# Fitting a nanobody to ribosomal protein eL30

This site on eL30, a protein of the eukaryotic large ribosomal subunit, poses a mixed chemical problem. Greasy leucine and phenylalanine side chains lie among positively charged arginines and lysines, alongside stretches of polar backbone. A binder has to cover the nonpolar surface without leaving buried charges or hydrogen-bonding groups unpartnered.

Target sequence: MAPAAKPQVKKNAENINSRLSMVMKTGQYVLGYKQTLKSLLNGKAKLVIIANNTPPLRKSEIEYYAMLAKTGVHHYNGNNIELGTACGRLFRVCTLAVTDAGDSDIILSVPSESA

Starting nanobody: EVQLLESGGGEVQPGGSLRLSCAASGFTFRYADMSWYRQAPGKQREWVSTINPIGSTSYAESVKGRFTISRDNAKNTLYLQMSSLRAEDTAVYYCAAKVYWIVDDDGDVVESPEYWGQGTLVTVKP

Folding the sequences together gives this model.
Amino acid sequence: MAPAAKPQVKKNAENINSRLSMVMKTGQYVLGYKQTLKSLLNGKAKLVIIANNTPPLRKSEIEYYAMLAKTGVHHYNGNNIELGTACGRLFRVCTLAVTDAGDSDIILSVPSESA
Amino acid sequence: EVQLLESGGGEVQPGGSLRLSCAASGFTFRYADMSWYRQAPGKQREWVSTINPIGSTSYAESVKGRFTISRDNAKNTLYLQMSSLRAEDTAVYYCAAKVYWIVDDDGDVVESPEYWGQGTLVTVKP
């Protein structure tokens, strides 16, 4: 009766995790708040992803510079530990920028907020 | 001081095999992205393969199925197993490390500079 244990709220995160893995394999990116800001300022960021526990000040700054750069921002449904793991890292990642999606369709298929 | 020391280069016949090694020091090896690049005479340096800290690997199309990258985090060593070598694989092979410097506030990355070895020559005889 019930697919009662419906695929949990993680379904969306699993889809983006697969697309992130492809970026990590075939694309270009920067990890971390400081490098993400630099990529926005240099016009290289194509998509920014922000973990759900990013400090509000950092989130607001990233969103502001992304708006100026006309770069989409995706709010990841997971914390910086989960995002770090999705990037194949042994450390936390609170924000990242995709600068070249490679073979990933992450820029086209992941919901983002941009002008 | 970051050091990357390649070894294992040499001459080999077409279809042969070689295994390159890169001994690393001066950084937390298990956090780094490790890569091999190569530069043939008169050509631009090109990417060959990368392995991330969890062991996920990627390869340039020209070497897929013939080269295998691996790492031993306990020995701080990167490897490249090359097989089915062709004349076009002749190049100086470079070990590269993208080292993530992490500050302790939220464990976030401050910078990720790249470091390079001096290279080891691989020659595939005509």
């Amino acid at each position: 009766m019930a697919p009662a244990a419906k695929p949990q709220v993680k379904k969306n995160a699993e889809n983006i995790n697969s697309r992130l893995s492809m970026v990590m394999k075939t694309g270009q990116y920067v990890l971390g708040y400081k490098q993400t800001l630099k990529s926005l300022l240099n016009g290289k960021a194509k998509l920014v992803i922000i973990a759900n526990n990013t400090p509000p000040l950092r989130k607001s700054e990233i969103e502001y510079y992304a708006m100026l750069a006309k770069t989409g921002v995706h709010h990841y449904n997971g914390n910086n530990i989960e995002l770090g793991t999705a990037c194949g890292r042994l450390f936390r990642v609170c924000t990242l920028a995709v600068t070249d999606a490679g073979d990933s369709d992450i820029i086209l298929s992941v919901p983002s907020e941009s002008a | 001081e970051v050091q990357l020391l390649e070894s294992g280069g040499g001459e080999v016949q077409p279809g042969g095999s070689l295994r390159l090694s890169c001994a690393a020091s001066g950084f937390t090896f298990r956090y780094a992205d490790m890569s091999w690049y190569r530069q043939a005479p008169g050509k631009q340096r090109e990417w060959v393969s990368t392995i991330n800290p969890i062991g996920s690997t990627s390869y340039a199309e020209s070497v897929k199925g013939r080269f295998t990258i691996s790492r031993d985090n306990a020995k701080n060593t990167l490897y490249l197993q090359m097989s089915s070598l062709r004349a076009e694989d002749t190049a100086v092979y470079y070990c590269a490390a993208k080292v993530y410097w992490i500050v302790d506030d939220d464990g976030d990355v401050v910078e990720s500079p790249e470091y390079w070895g001096q290279g080891t020559l691989v020659t595939v005889k005509p």

Residues are numbered sequentially along each chain, not by an antibody scheme, and the nanobody's binding loops are called CDR1, CDR2 and CDR3. All structures here are modelled, and every statement about binding is a prediction rather than a measurement. Each mutant is built on and compared with the current lead, the best design so far.

## 1. Asp33Thr

Asp33Thr, in CDR1, ranks worse than the starting design. The binder's aspartate forms a salt bridge with target Arg89, which neutral threonine cannot do. That loss is a plausible cause, though the mutant's placement is too uncertain to show new contacts.

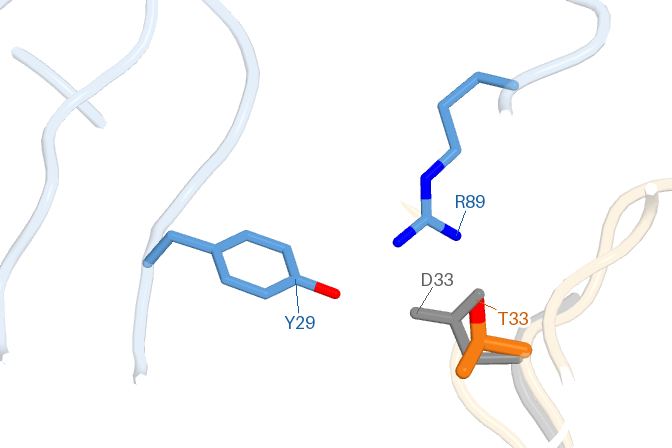
Asp33Thr laid onto the earlier pose, with the old side chain gray, the new one orange, and target Tyr29 and Arg89 blue. The close-ups each come from a single predicted structure, whose polar contacts are dashed; the discussion ignores those that don't recur across predictions.

## 2. Asp105Tyr/Asp106Trp

With Asp105Tyr/Asp106Trp in CDR3, computed binding goes up, and this mutant becomes the current lead. Binder Asp105 has no steady partner, and Asp106 only grazes the target. In their place, Tyr105 rests against target Arg92, while Trp106 covers target Asn53, Pro55 and Cys94 and makes a backbone-to-backbone hydrogen bond with Cys94.

Nearby, binder Asp108 gains a hydrogen bond to the backbone of target Lys34, and binder Val109 loses contact with target Phe91. The rings probably bury more surface, but this pair alone cannot show which substitution matters.

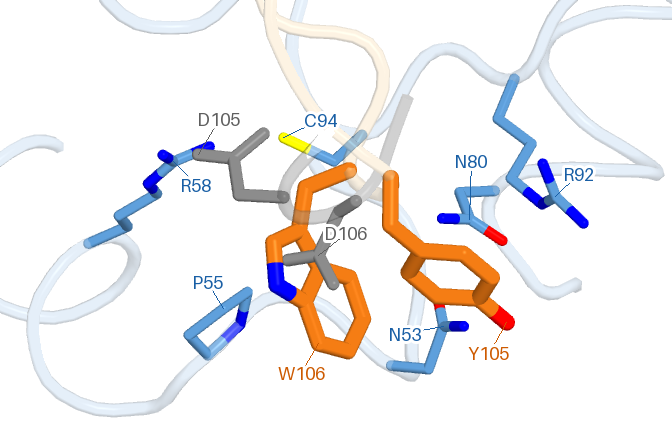
Asp105Tyr/Asp106Trp with target residues including Asn53, Pro55, Arg92 and Cys94.

## 3. Gly107Gln

Gly107Gln leaves computed binding about the same and is not kept. The CDR3 glycine only brushes target Gly32 and Arg92. Glutamine settles against Arg92, but binder Tyr105 loses its own contact there, so the two changes may cancel.

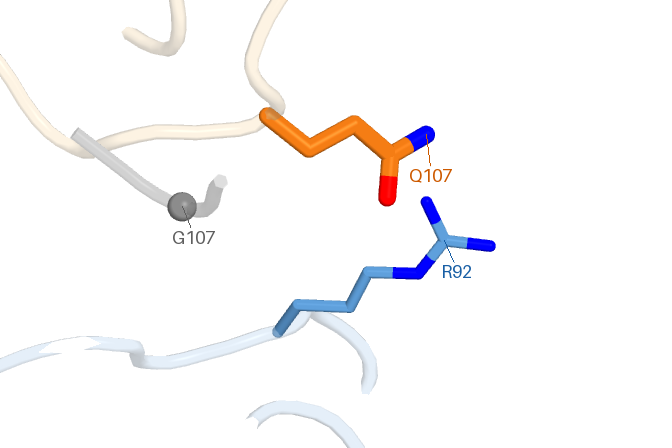
Gly107Gln beside target Arg92.

## 4. Asp108Trp

The CDR3 mutant Asp108Trp is a far poorer predicted binder. Aspartate hydrogen bonds to the backbone of target Tyr33 and Lys34 and lies against Lys34. The mutant has no reliable modelled position. A small carboxylate suits backbone NH groups, whereas a bulky indole cannot accept those bonds and may not fit.

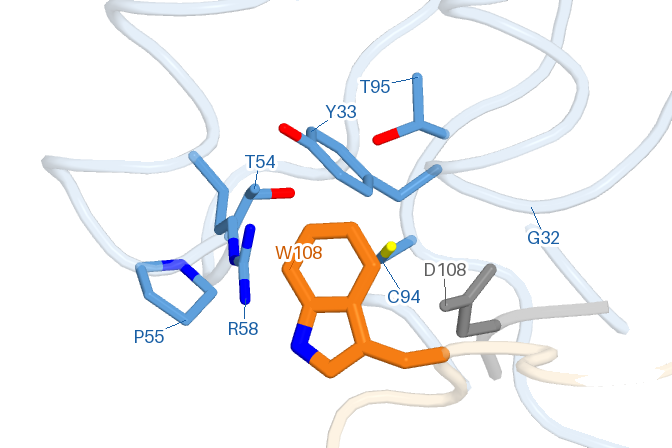
Asp108Trp among target residues including Gly32, Tyr33, Arg58 and Cys94.

## 5. Ile54Tyr

In CDR2, Ile54Tyr sends computed binding sharply down. Isoleucine sits against target Gly88 and Leu90, and with tyrosine the model no longer settles on a binding arrangement. Glycine lets a partner come close to the backbone, so there may be too little room for a long, rigid ring.

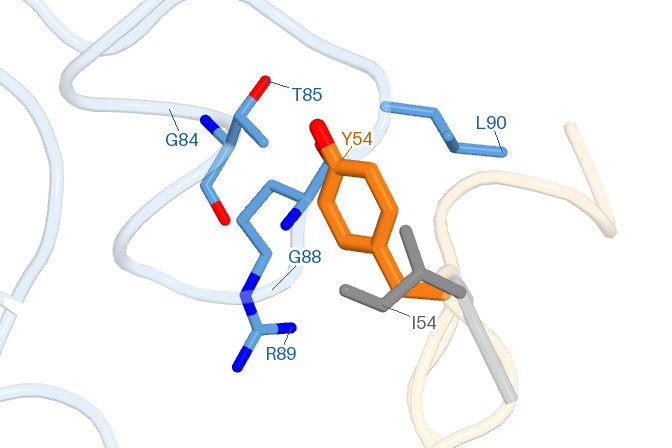
Ile54Tyr laid onto the earlier pose, near target Gly88, Arg89 and Leu90.

## 6. Tyr31Val

Tyr31Val is expected to hurt badly. The CDR1 tyrosine lies across target Leu90 and Phe91, a good nonpolar match for a broad ring. Valine is also hydrophobic but probably too short to span them, although its contacts cannot be assigned with confidence.

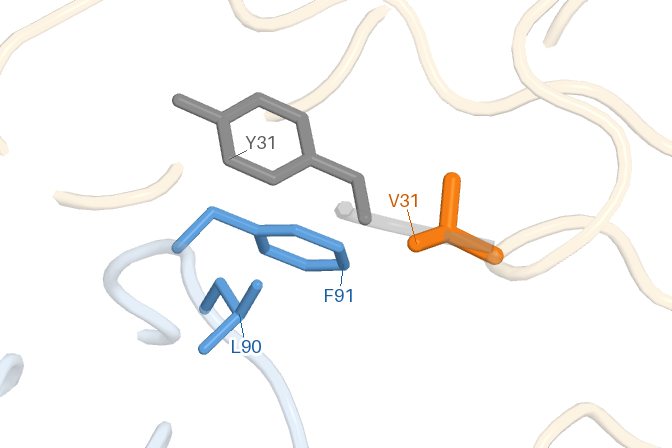
Tyr31Val beside target Leu90 and Phe91.

## 7. Tyr100Leu

Tyr100Leu, in CDR3, ranks far worse. Tyrosine fits against target Leu31, Arg89 and Phe91 and also hydrogen bonds to Arg89. How the mutant docks is unclear. Leucine has neither the flat ring nor the hydroxyl, which suggests that greasiness alone is not enough here.

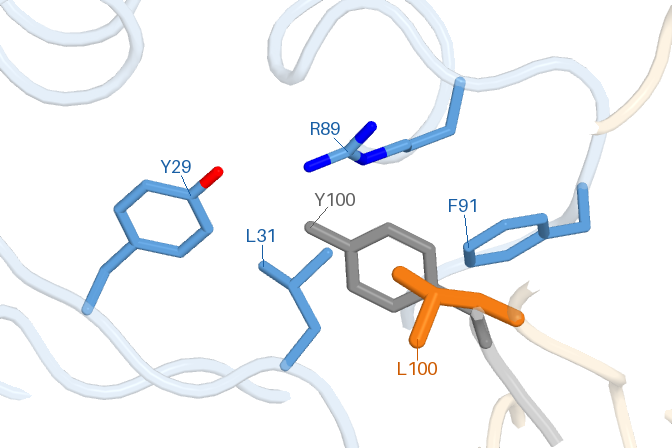
Tyr100Leu with target Tyr29, Leu31, Arg89 and Phe91.

## 8. Asp108Gln

The Asp108Gln mutant is expected to be a weaker binder. Glutamine could in principle replace aspartate's hydrogen bonds to the backbone of target Tyr33 and Lys34, but no dependable structure emerges. It is longer and uncharged, so the site seems to favor aspartate's reach, its charge, or both.

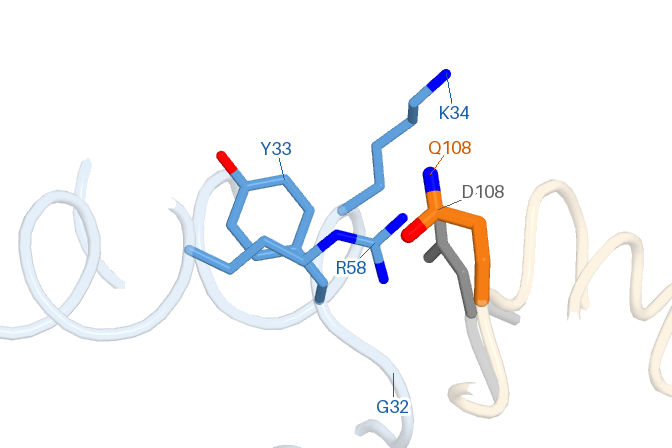
Asp108Gln with target Gly32, Tyr33, Lys34 and Arg58.

## 9. Trp106Tyr

Computed binding goes down with Trp106Tyr. Tyrosine keeps tryptophan's contact with target Pro55, but loses those with Asn53 and Cys94, including the backbone hydrogen bond. The larger double ring appears to fill this surface better and may help position the loop's backbone.

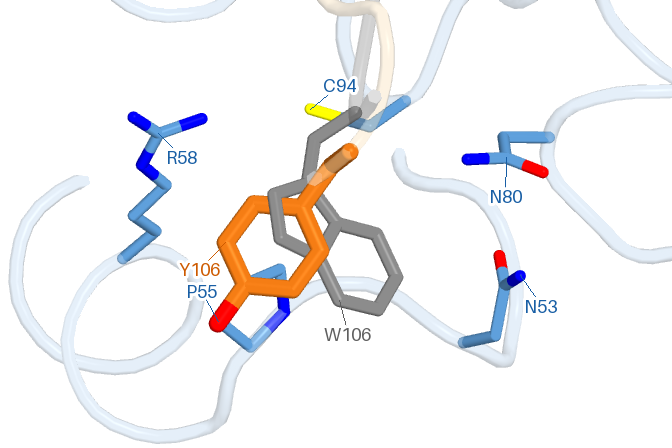
Trp106Tyr with target residues including Asn53, Pro55 and Cys94.

## 10. Ile102Pro

Ile102Pro, in CDR3, ranks far better and becomes the current lead. Both residues touch target Phe91, so the contact changes lie elsewhere. Binder Ser58 now meets target Lys25, binder Gly107 makes a backbone-to-backbone hydrogen bond with target Cys94, and binder Val109 returns to Phe91. Binder Trp106 gives up target Asn53. Proline restricts backbone rotation and may hold the loop in a shape that seats its neighbors better.

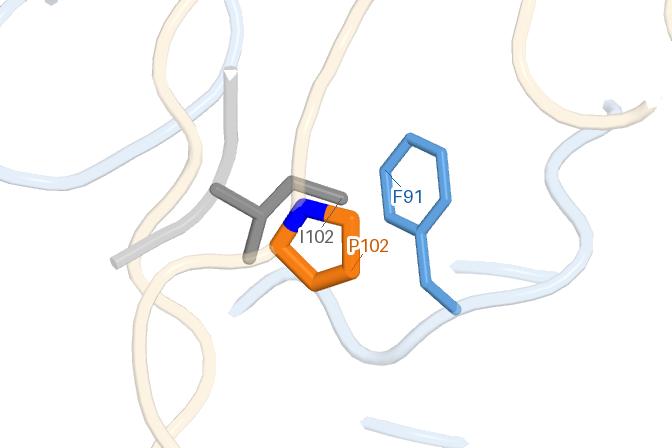
Ile102Pro beside target Phe91.

## 11. Tyr105Asp

Tyr105Asp, which restores the starting residue, is expected to help, and the mutant takes over as the current lead. Tyrosine leans on target Arg92, whereas aspartate hardly reaches it, and binder Asp33 also loses a hydrogen bond to target Tyr29. These contacts do not explain the gain, though a negative charge may suit the positive surroundings.

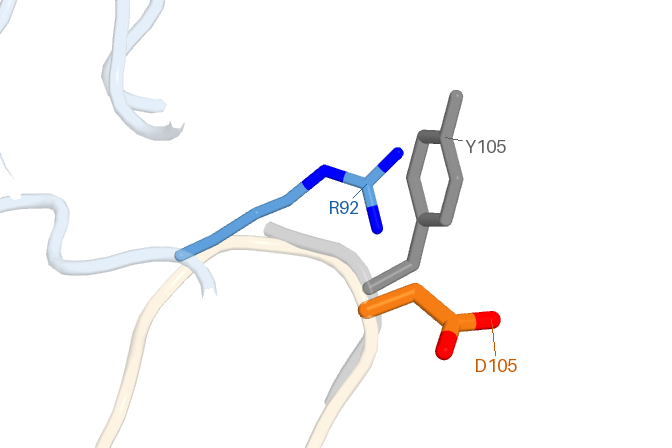
Tyr105Asp beside target Arg92.

## 12. Trp106Ser/Asp108Ile

Trp106Ser/Asp108Ile gives a much poorer predicted binder. In the current lead, Trp106 rests on target Pro55 and has a backbone hydrogen bond with target Arg58, while Asp108 bonds to the backbone of target Tyr33 and Lys34. The mutant cannot be placed reliably. It lacks both the large ring and the carboxylate, and either loss could be responsible.

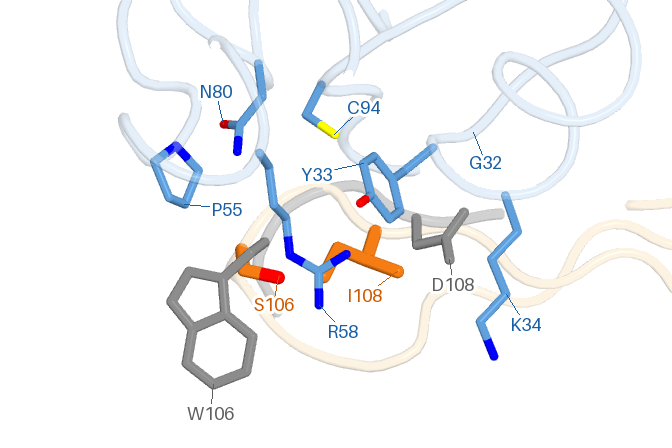
Trp106Ser/Asp108Ile with target residues including Tyr33, Lys34, Pro55 and Arg58.

## 13. Pro53Gln/Ile54Pro

With Pro53Gln/Ile54Pro in CDR2, computed binding goes down steeply. Binder position 53 trades target Leu90 for Arg89. Position 54 leaves target Gly88 and only skims Met24, Tyr29 and Arg89. Farther away, binder Trp106 gains a backbone hydrogen bond with target Asn80, and binder Val109 loses target Gly32. Moving the proline may reshape the loop, but the two effects cannot be separated.

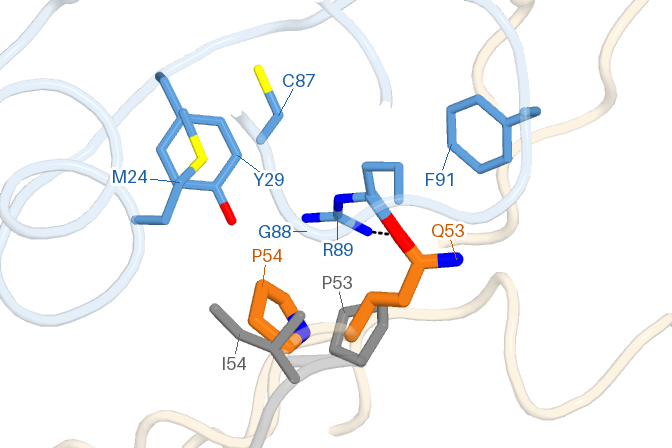
Pro53Gln/Ile54Pro near target Met24, Tyr29, Gly88 and Arg89, with the old binder laid onto the new pose.

## 14. Tyr100Asp

The Tyr100Asp mutant is expected to be a much weaker binder. Tyrosine covers target Leu31, Arg89 and Phe91, and without it the modelled complex is uncertain. Aspartate might seem a natural partner for the arginine, but it is short and brings charge to a largely nonpolar patch. Together with the leucine result, this points to a need for the ring.

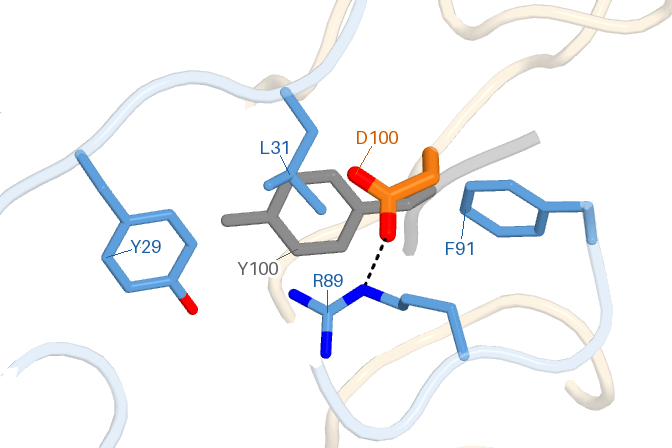
Tyr100Asp with target Tyr29, Leu31, Arg89 and Phe91.

## 15. Asn52Ile/Gly107Ala

Asn52Ile/Gly107Ala, spanning CDR2 and CDR3, ranks far worse. Isoleucine makes fuller contact with target Gly88 than asparagine does, and binder Ile54 gains a backbone hydrogen bond there. Ala107, however, touches target Arg92 in place of glycine's backbone bond to Cys94, and binder Trp106 loses its bond to target Arg58. The CDR3 losses may outweigh the CDR2 gains, though neither substitution is tested alone.

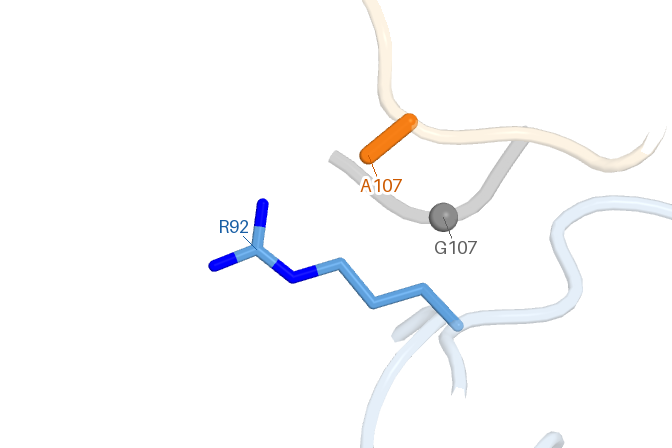
Gly107Ala beside target Arg92, with the old binder laid onto the new pose.

## 16. Asp33Glu/Trp106Val

Asp33Glu/Trp106Val is expected to hurt greatly. Glutamate preserves the salt bridge with target Arg89. Valine still touches target Pro55, but the backbone hydrogen bond moves from target Arg58 to Asn80. Binder Pro53 picks up Arg89, while binder Tyr31 and Val109 lose target Leu90 and Gly32, respectively. The longer acid, the smaller hydrophobic group or both may shift how the nanobody sits.

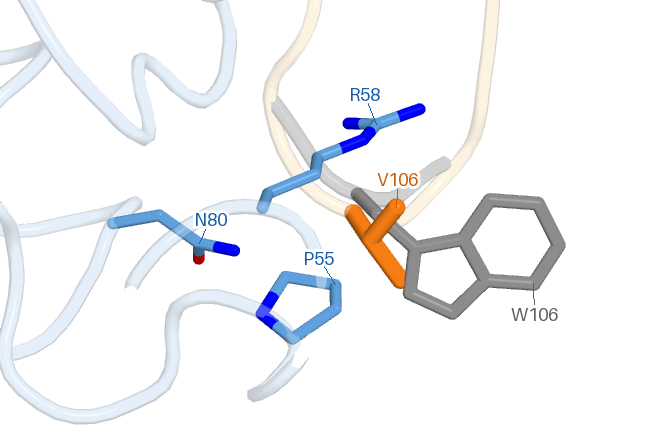
Trp106Val with target Pro55, Arg58 and Asn80.

## 17. Trp106Arg

Trp106Arg is a far poorer predicted binder. Where tryptophan covers target Pro55, arginine presses against target Arg58, bringing like charges together. Binder Asp104 loses its salt bridge to that arginine, and binder Gly107 loses its backbone bond to target Cys94. Repulsion probably unsettles this stretch of CDR3.

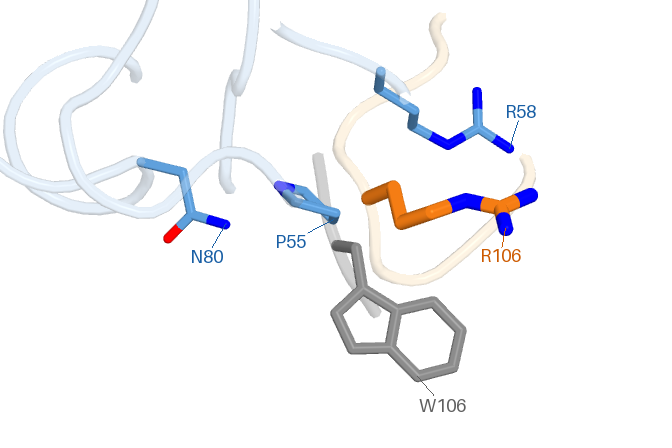
Trp106Arg with target Pro55, Arg58 and Asn80.

## The final design

The best design overall is mutant 11, a far better predicted binder than the start, with a confidently modelled interface. Because position 105 returns to aspartate, it carries only Ile102Pro/Asp106Trp.

Final sequence: EVQLLESGGGEVQPGGSLRLSCAASGFTFRYADMSWYRQAPGKQREWVSTINPIGSTSYAESVKGRFTISRDNAKNTLYLQMSSLRAEDTAVYYCAAKVYWPVDDWGDVVESPEYWGQGTLVTVKP

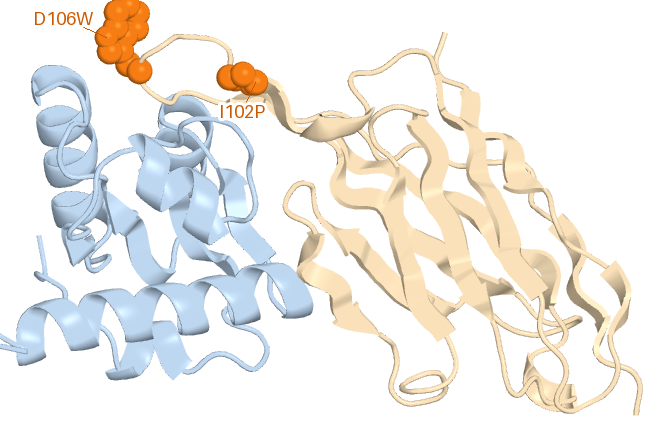
The final complex, with the target pale blue, the binder pale orange, and the Ile102Pro and Asp106Trp side chains as orange spheres.

## What eL30 wants from a binder

The predictions favor aromatic cover for the target's nonpolar surface: binder Tyr31 over target Leu90 and Phe91, binder Tyr100 against target Leu31, Arg89 and Phe91, and binder Trp106 on target Pro55. The binder's smaller Pro53, Ile54 and Val109 complete that cover.

They also favor short acids in specific places, with binder Asp33 paired to target Arg89 and binder Asp108 facing the backbone of target Tyr33 and Lys34. Binder Asp104 adds a salt bridge to target Arg58, though it is never varied. Loop shape appears to matter too, since proline at binder position 102 comes with a backbone bond between binder Gly107 and target Cys94.

The predictions argue against shrinking the aromatics at binder positions 31, 100 and 106, putting large rings at 54 or 108, neutralizing the acids at 33 or 108, or placing a positive charge beside target Arg58. Nor do they always reward extra contact: at binder position 105, an aspartate that scarcely meets the target ranks better than a tyrosine resting on it.